Student: Which surface of the target does the binder cover?

Tutor: A patch of strands and loops on a Bacillaceae protein containing a sublancin immunity protein SunI-like PH domain. The binder is a nanobody.

Student: I have the sequences, numbered sequentially rather than by an antibody scheme.

Target: MDVKVKENGDTITIKWLLSKIEIPKKDIVNVYEASEYGGDSSVTHRIGQPYARADRVIIETNEDKYLINTNNGARILEILRKSN

Starting binder: QVQLQESGGGLVQPGGSLRLSCAASGSISDAILIGWYRQAPGKQREPVAISIGVDSTLYAEPVKGRFTISRDNAQNKVYLQMNSLKPEDTAVYYCWLTDSRGFRDSWGQGTQVTVSS

Predicted starting complex, target first:
């Protein structure tokens, strides 16, 4: 089961397994693919299965840095960037 | 916030074994992901062995068949049994988890494993 990301009005919802978080769009400062293997100590939240071949999408907010491990990084980036 | 404390690191010869332990200050039964990362000199910290959800396990390819993660929810401990150690396994090993309420990371301070003849 992969991470699911969707836009709900003014928020981004990230779900994995039976848990979710919501990030207000206004809090998002930057969104990009990580070029590194995901050991970054500045990351505050890790969502999804952290296997070596996963796509890695970063969401930076004013206070936190979220790393999403996913098989669908391109689609998730599309969703996040269209919300811009 | 759960605090994590690793132990069991040390110096071992190639082919040897070590067992790492991680003691948690609270319940680990709510952890979604719990396991071990490592960081070798000059390299990025990388996942090694991770217990996912109820009974799924992920091992990094270089350690498959040699390392085994296990956990004792009653004692709030996680273990990494490391067999057939190679010089390439030399690193600081970190215990790590995320919980079900927000995926927030908790890290231990690390324990050094050195594999050298």

Tutor: All structures and outcomes here come from modelling, with no experiment behind them. The binder's CDR3 lies along the target's T44 to I47, CDR1 meets W16, CDR2 covers Q49 to Y51, and the framework reaches E36 to G39.

Student: The first round makes the binder replacements I32L, L33Y, G102H and R104Q. What happens?

Tutor: It underperforms badly in silico. I32 and L33 pack against the target's W16, and R104 against its H45, but the variant has no reliable pose to show which change matters.

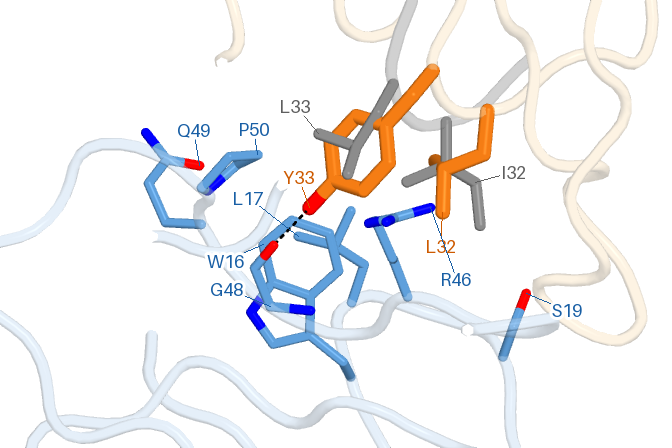
L33Y and I32L near the target's W16 and L17, with old side chains gray, new ones orange and target residues blue. Here and below, any dashes link polar atoms that lie close in one sampled model; a bond that most other predictions lack is treated as absent in the text.

Student: What about I32S, I50L, S100I and F103M?

Tutor: These are expected to hurt greatly, and the pose becomes uncertain. The baseline's F103 nestles among the target's W16, S19, K20, I21 and I47. Methionine may fill that space less well, though it shares suspicion with the other replacements.

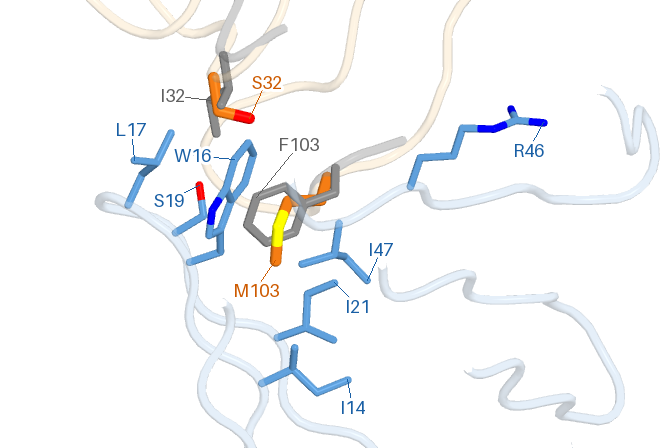
F103M and I32S beside the target's W16, I21 and I47.

Student: And L33I with D105G?

Tutor: The pair falls far behind in silico, without a dependable pose. D105 forms a salt bridge with the target's R46 and a backbone hydrogen bond with T44. Glycine removes the charge and could loosen the backbone, while L33I reshapes a contact with W16.

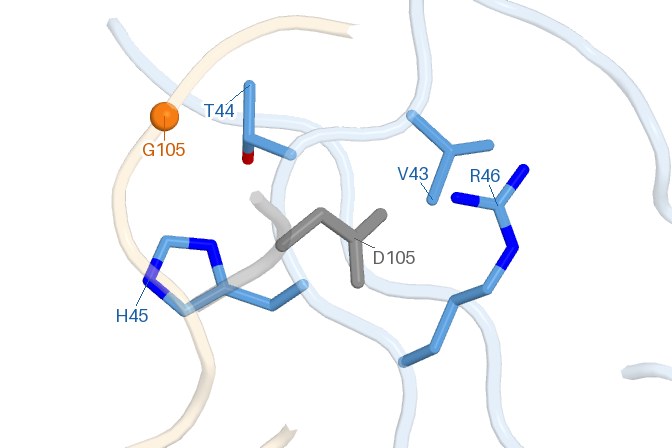
D105G overlaid on the earlier pose, by the target's T44 and R46.

Student: How do I32L, G53L and T98R fare?

Tutor: They underperform heavily in silico. T98 only grazes the target's R46, so arginine there might bring like charges together. With no trustworthy pose, and I32 also altered beside W16, that remains a guess.

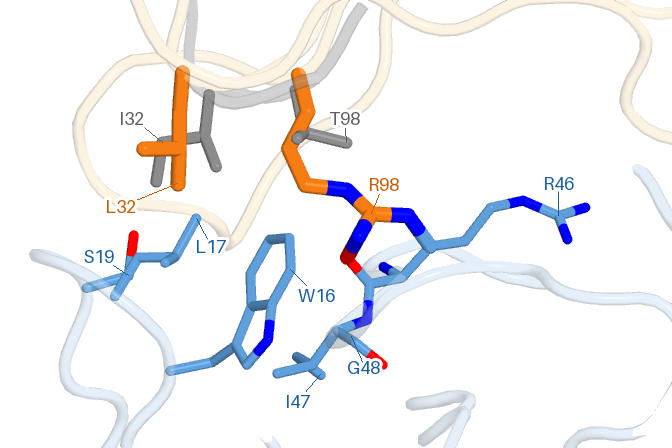
I32L and T98R near the target's W16 and R46.

Student: Next come L58T, F103N, R104Y and D105F.

Tutor: Expect them to hurt severely. The model cannot place this variant securely. It gives up the aromatic ring at 103, the charge facing the target's R46, and the leucine resting on P50 and Y51 all at once.

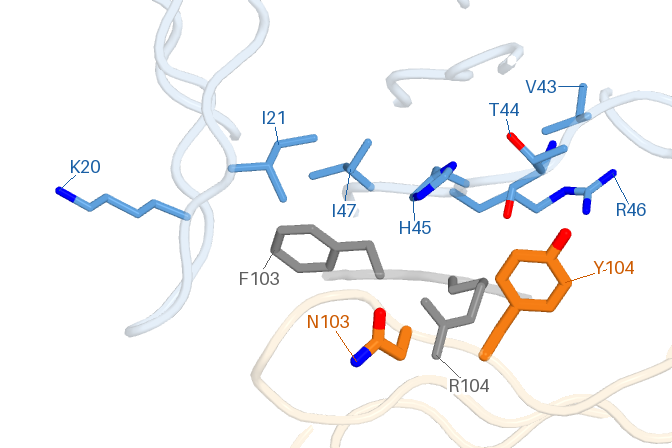
F103N and R104Y overlaid on the earlier pose, near the target's H45 and I47.

Student: What do S100R and G102E do?

Tutor: This pair outperforms in silico and becomes the baseline. Position 100 keeps its backbone hydrogen bond to the target's S19, and 102 still only brushes I21 and H45, so their contacts don't explain the gain. The new baseline also shows R104 in a salt bridge with the target's D64.

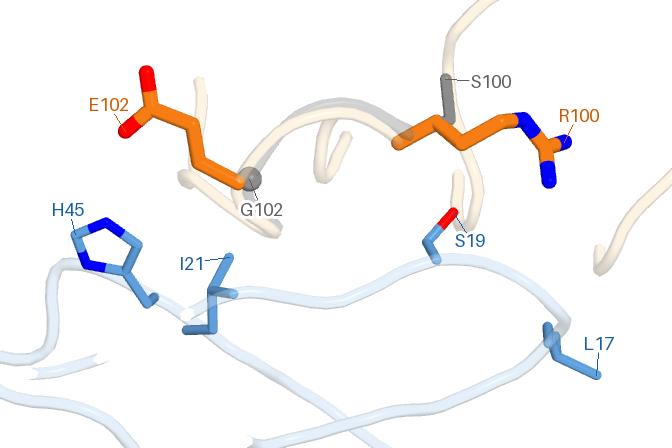
S100R and G102E beside the target's S19, I21 and H45.

Student: Then R101I and R104A?

Tutor: They are expected to hurt substantially. Position 101 stays marginal, but alanine at 104 loses the bridge to the target's D64 and most contact with H45. That looks the likelier cause, and a new hydrogen bond from E102 to the H45 backbone doesn't compensate.

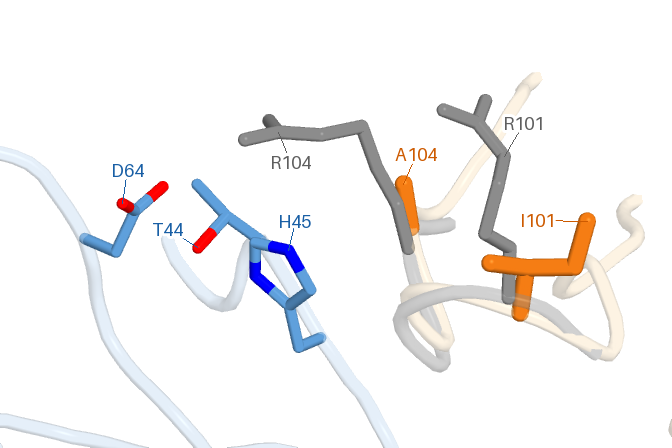
R104A and R101I, with the target's T44, H45 and D64.

Student: How about Y59R, F103M, R104E and D105M?

Tutor: In silico they underperform by a wide margin, leaving the pose unresolved. Glutamate at 104 could repel the target's D64, and methionine at 105 cannot pair with the charge on R46.

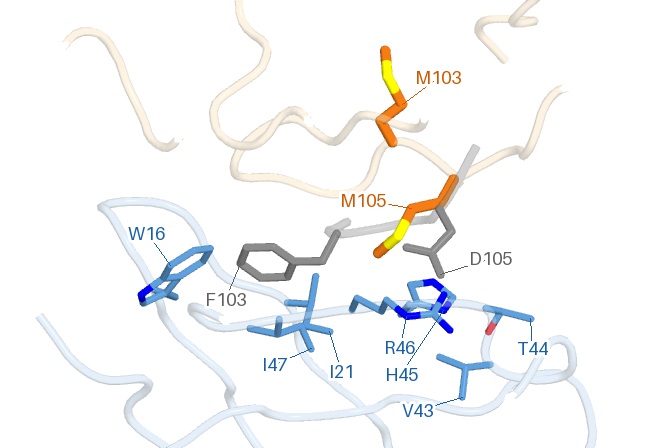
F103M and D105M overlaid on the earlier pose, near the target's W16 and R46.

Student: And L58Q with D105E?

Tutor: These too are expected to hurt badly, and no firm pose emerges. Glutamate keeps the charge but may be too long to meet the target's R46 as aspartate does. Equally, polar glutamine may suit P50 less than leucine.

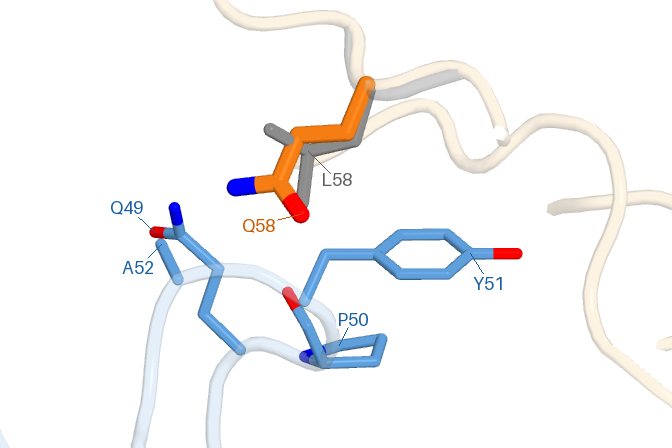
L58Q overlaid on the earlier pose, by the target's Q49, P50 and Y51.

Student: What follows from L58F, F103I, R104H and D105Y?

Tutor: A large drop in silico, with an unreliable pose. The side chains forming salt bridges to the target's D64 and R46 are both gone, and the hydrophobic contacts at 58 and 103 change shape too.

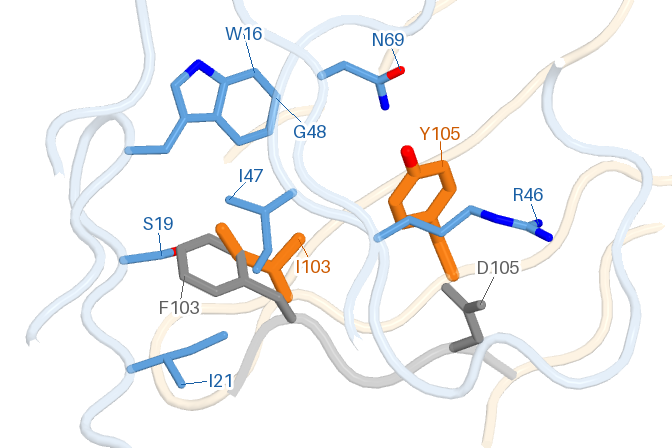
F103I and D105Y near the target's I21, R46 and I47.

Student: Take T98I, F103Y and D105S.

Tutor: The set strongly underperforms in silico and cannot be positioned with confidence. Tyrosine's hydroxyl might be unwelcome by the target's I21 and I47, but serine also removes the charge facing R46, so the effects are inseparable.

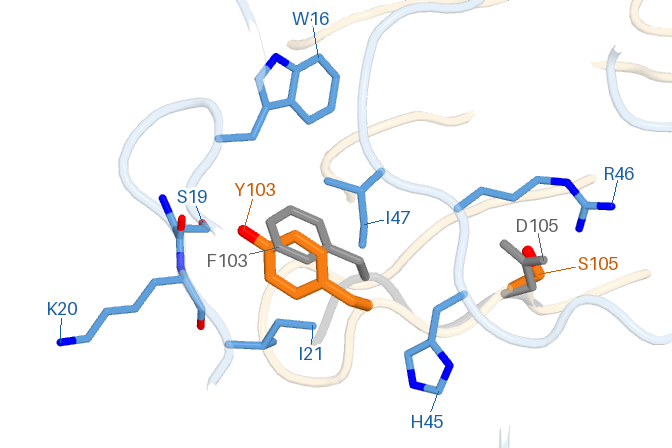
F103Y and D105S overlaid on the earlier pose, by the target's I21, R46 and I47.

Student: What of L33V, Y59W, F103D and D105K?

Tutor: They are expected to hurt a great deal. No convincing pose results, though the chemistry is suggestive: aspartate would put a charge in a largely hydrophobic site, and lysine would face the target's positive R46.

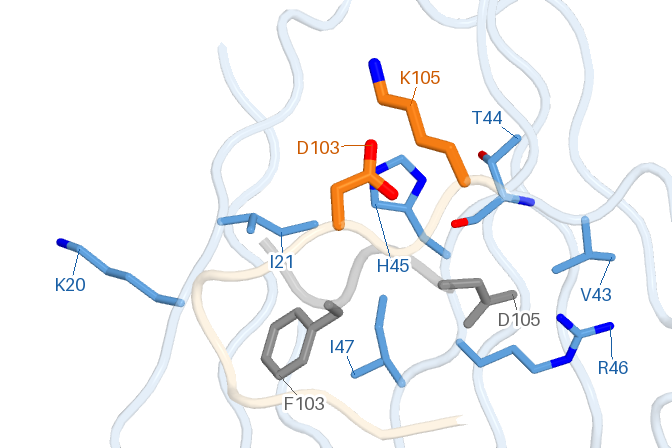
F103D and D105K overlaid on the earlier pose, near the target's I21 and R46.

Student: Now I32P, L33V, I50V and Y59F?

Tutor: Together they are expected to help, and they carry forward. V33 still packs on the target's W16, while P32 leaves it, V50 eases off P50, and F59 has no lasting contact. Elsewhere, the binder's P47 gains packing on P50, and E102 on I21 and H45. The binder may settle differently, but no single replacement earns the credit.

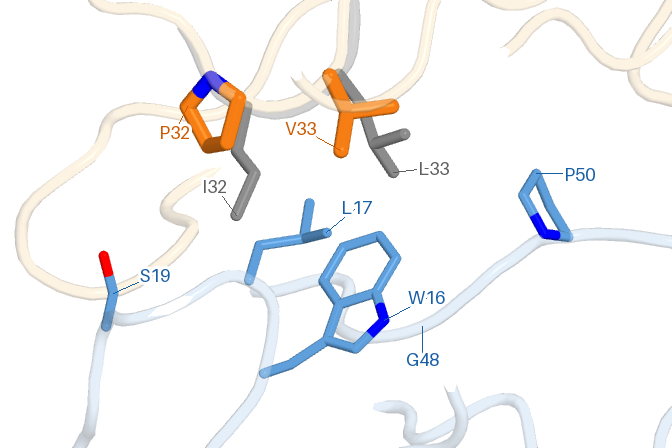
L33V and I32P beside the target's W16 and L17.

Student: How do V50W, G53S, E102S and R104S compare?

Tutor: They underperform that baseline sharply in silico. Tryptophan adds packing on the target's P50, but S102 withdraws from I21 and H45. S104 keeps contact with H45 yet loses the bridge to D64, again suggesting that the charge matters.

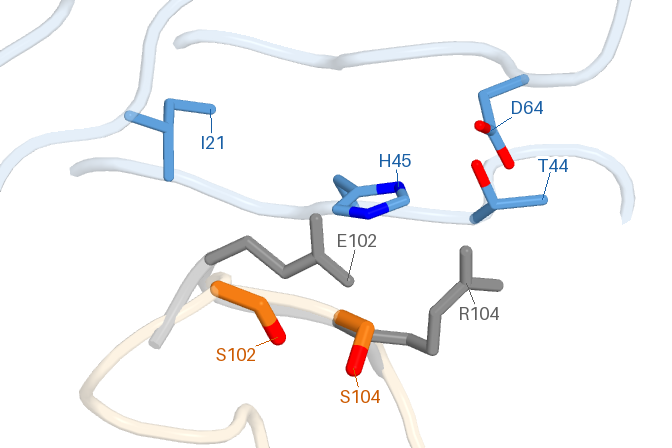
R104S and E102S near the target's I21, H45 and D64.

Student: And I52L with E102A?

Tutor: The pair is expected to hurt considerably. L52 meets the target's W16 and Q49 just as isoleucine does. A102 loses its packing on I21 and H45, and F103 loses I21, so the damage may lie in CDR3.

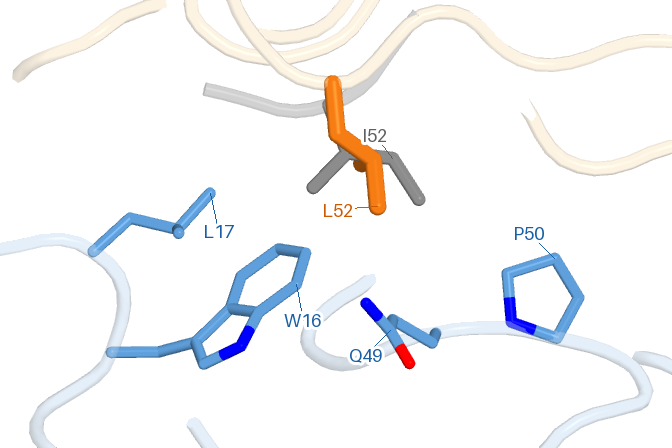
I52L beside the target's W16 and Q49.

Student: What about I52V, R100K, R101Y and F103H?

Tutor: This variant underperforms markedly in silico. H103 keeps phenylalanine's contacts and adds a hydrogen bond to the target's S19, but K100 loses its backbone bond there, V52 loses Q49, and E102 slips off I21 and H45. An added hydrogen bond need not mean a better design.

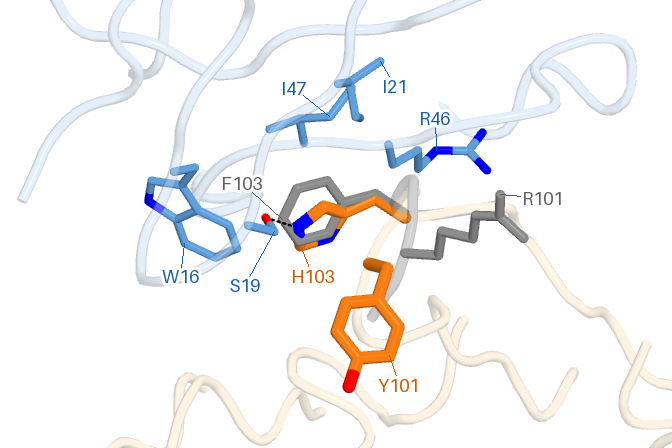
F103H and R101Y near the target's W16, S19 and I21.

Student: Then P32I, V33L and I52D?

Tutor: They outperform in silico, giving a new baseline. The restored I32 packs on the target's W16 and L17, and L33 on W16 and Q49. D52 trades W16 and Q49 for L17. The binder's S56 gains a hydrogen bond to Q49, and T98 one to the R46 backbone. Fuller hydrophobic cover of W16 may contribute, and the gain comes despite E102 losing its packing.

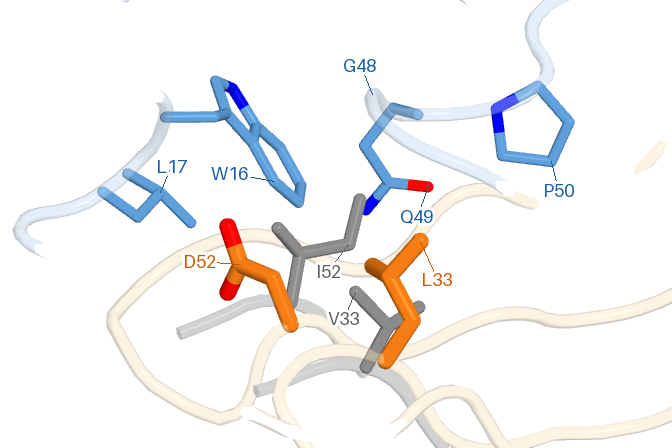
I52D and V33L by the target's W16, L17 and Q49.

Student: How do I32F, D52E, L58T and R104H do?

Tutor: They are expected to hurt severely, with no credible pose. Phenylalanine might crowd the target's W16 and L17, threonine offers P50 and Y51 less hydrophobic surface, and histidine is a poor charge partner for D64.

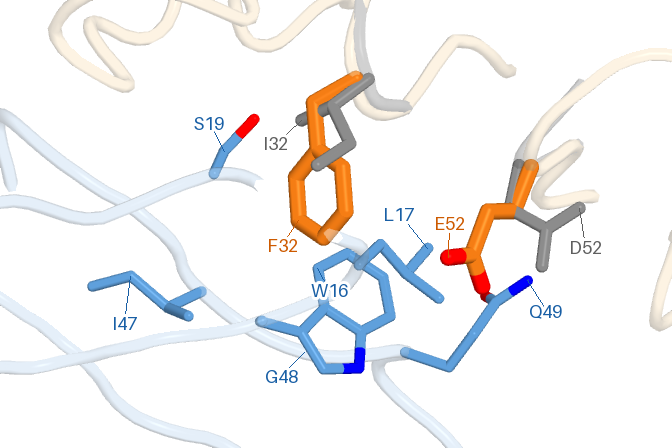
I32F and D52E overlaid on the earlier pose, near the target's W16 and L17.

Student: And V50I, S56T and E102G?

Tutor: They underperform by a long way in silico. Contacts at 50 and 102 hardly change, but T56 loses the hydrogen bond to the target's Q49. L33 also leaves Q49, and the binder's Q44 loses its hydrogen bond to the target's E36. Those losses may explain it, though S56T is not isolated.

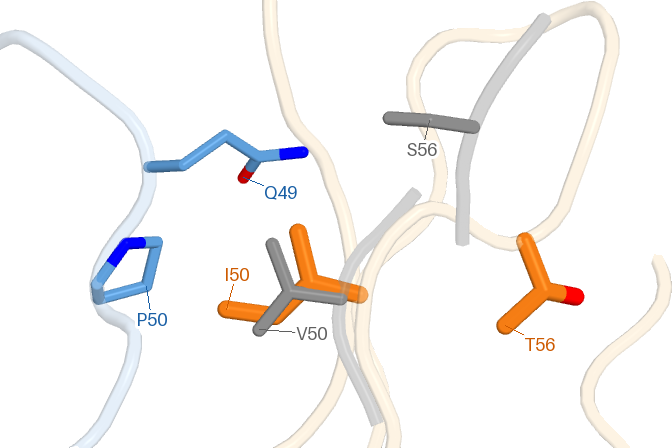
V50I and S56T beside the target's Q49 and P50.

Student: Which design is best overall?

Tutor: The baseline from round seventeen, which far outperforms the start in silico and has a confidently modelled interface. It carries I50V, I52D, Y59F, S100R and G102E.

Final binder: QVQLQESGGGLVQPGGSLRLSCAASGSISDAILIGWYRQAPGKQREPVAVSDGVDSTLFAEPVKGRFTISRDNAQNKVYLQMNSLKPEDTAVYYCWLTDRREFRDSWGQGTQVTVSS

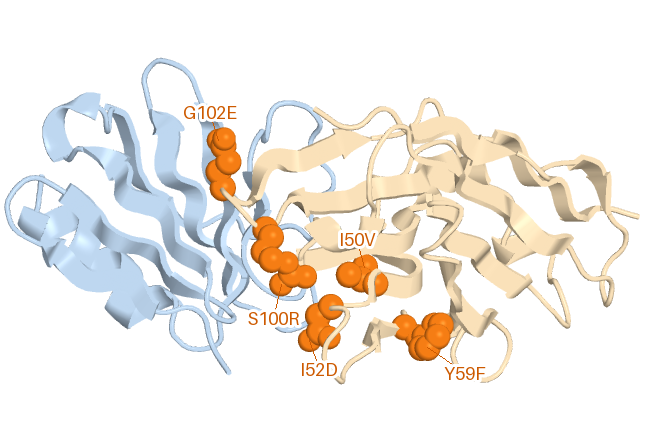
The whole final complex, with the target pale blue, the binder pale orange and side chains differing from the start as orange spheres.

Student: So what does this target want from a binder?

Tutor: The predictions favor a CDR3 that bonds backbone to backbone with the target's T44 and R46. It has phenylalanine at 103 among W16, I21 and I47, arginine at 104 for D64, and aspartate at 105 for R46. They also favor aliphatic side chains at 32 and 33 over the target's W16, and valine at 50 and leucine at 58 against P50. Small hydroxyl-bearing residues at 56 and 98 bond to Q49 and the R46 backbone, while framework positions 44 to 47 support the E36 to G39 loop. R100 with E102 is favored for less clear reasons.

Avoid removing or reversing the charges at 104 and 105, or replacing F103 or L58. Every variant that does so fares far worse in silico, although each carries other replacements, so these preferences remain inferences.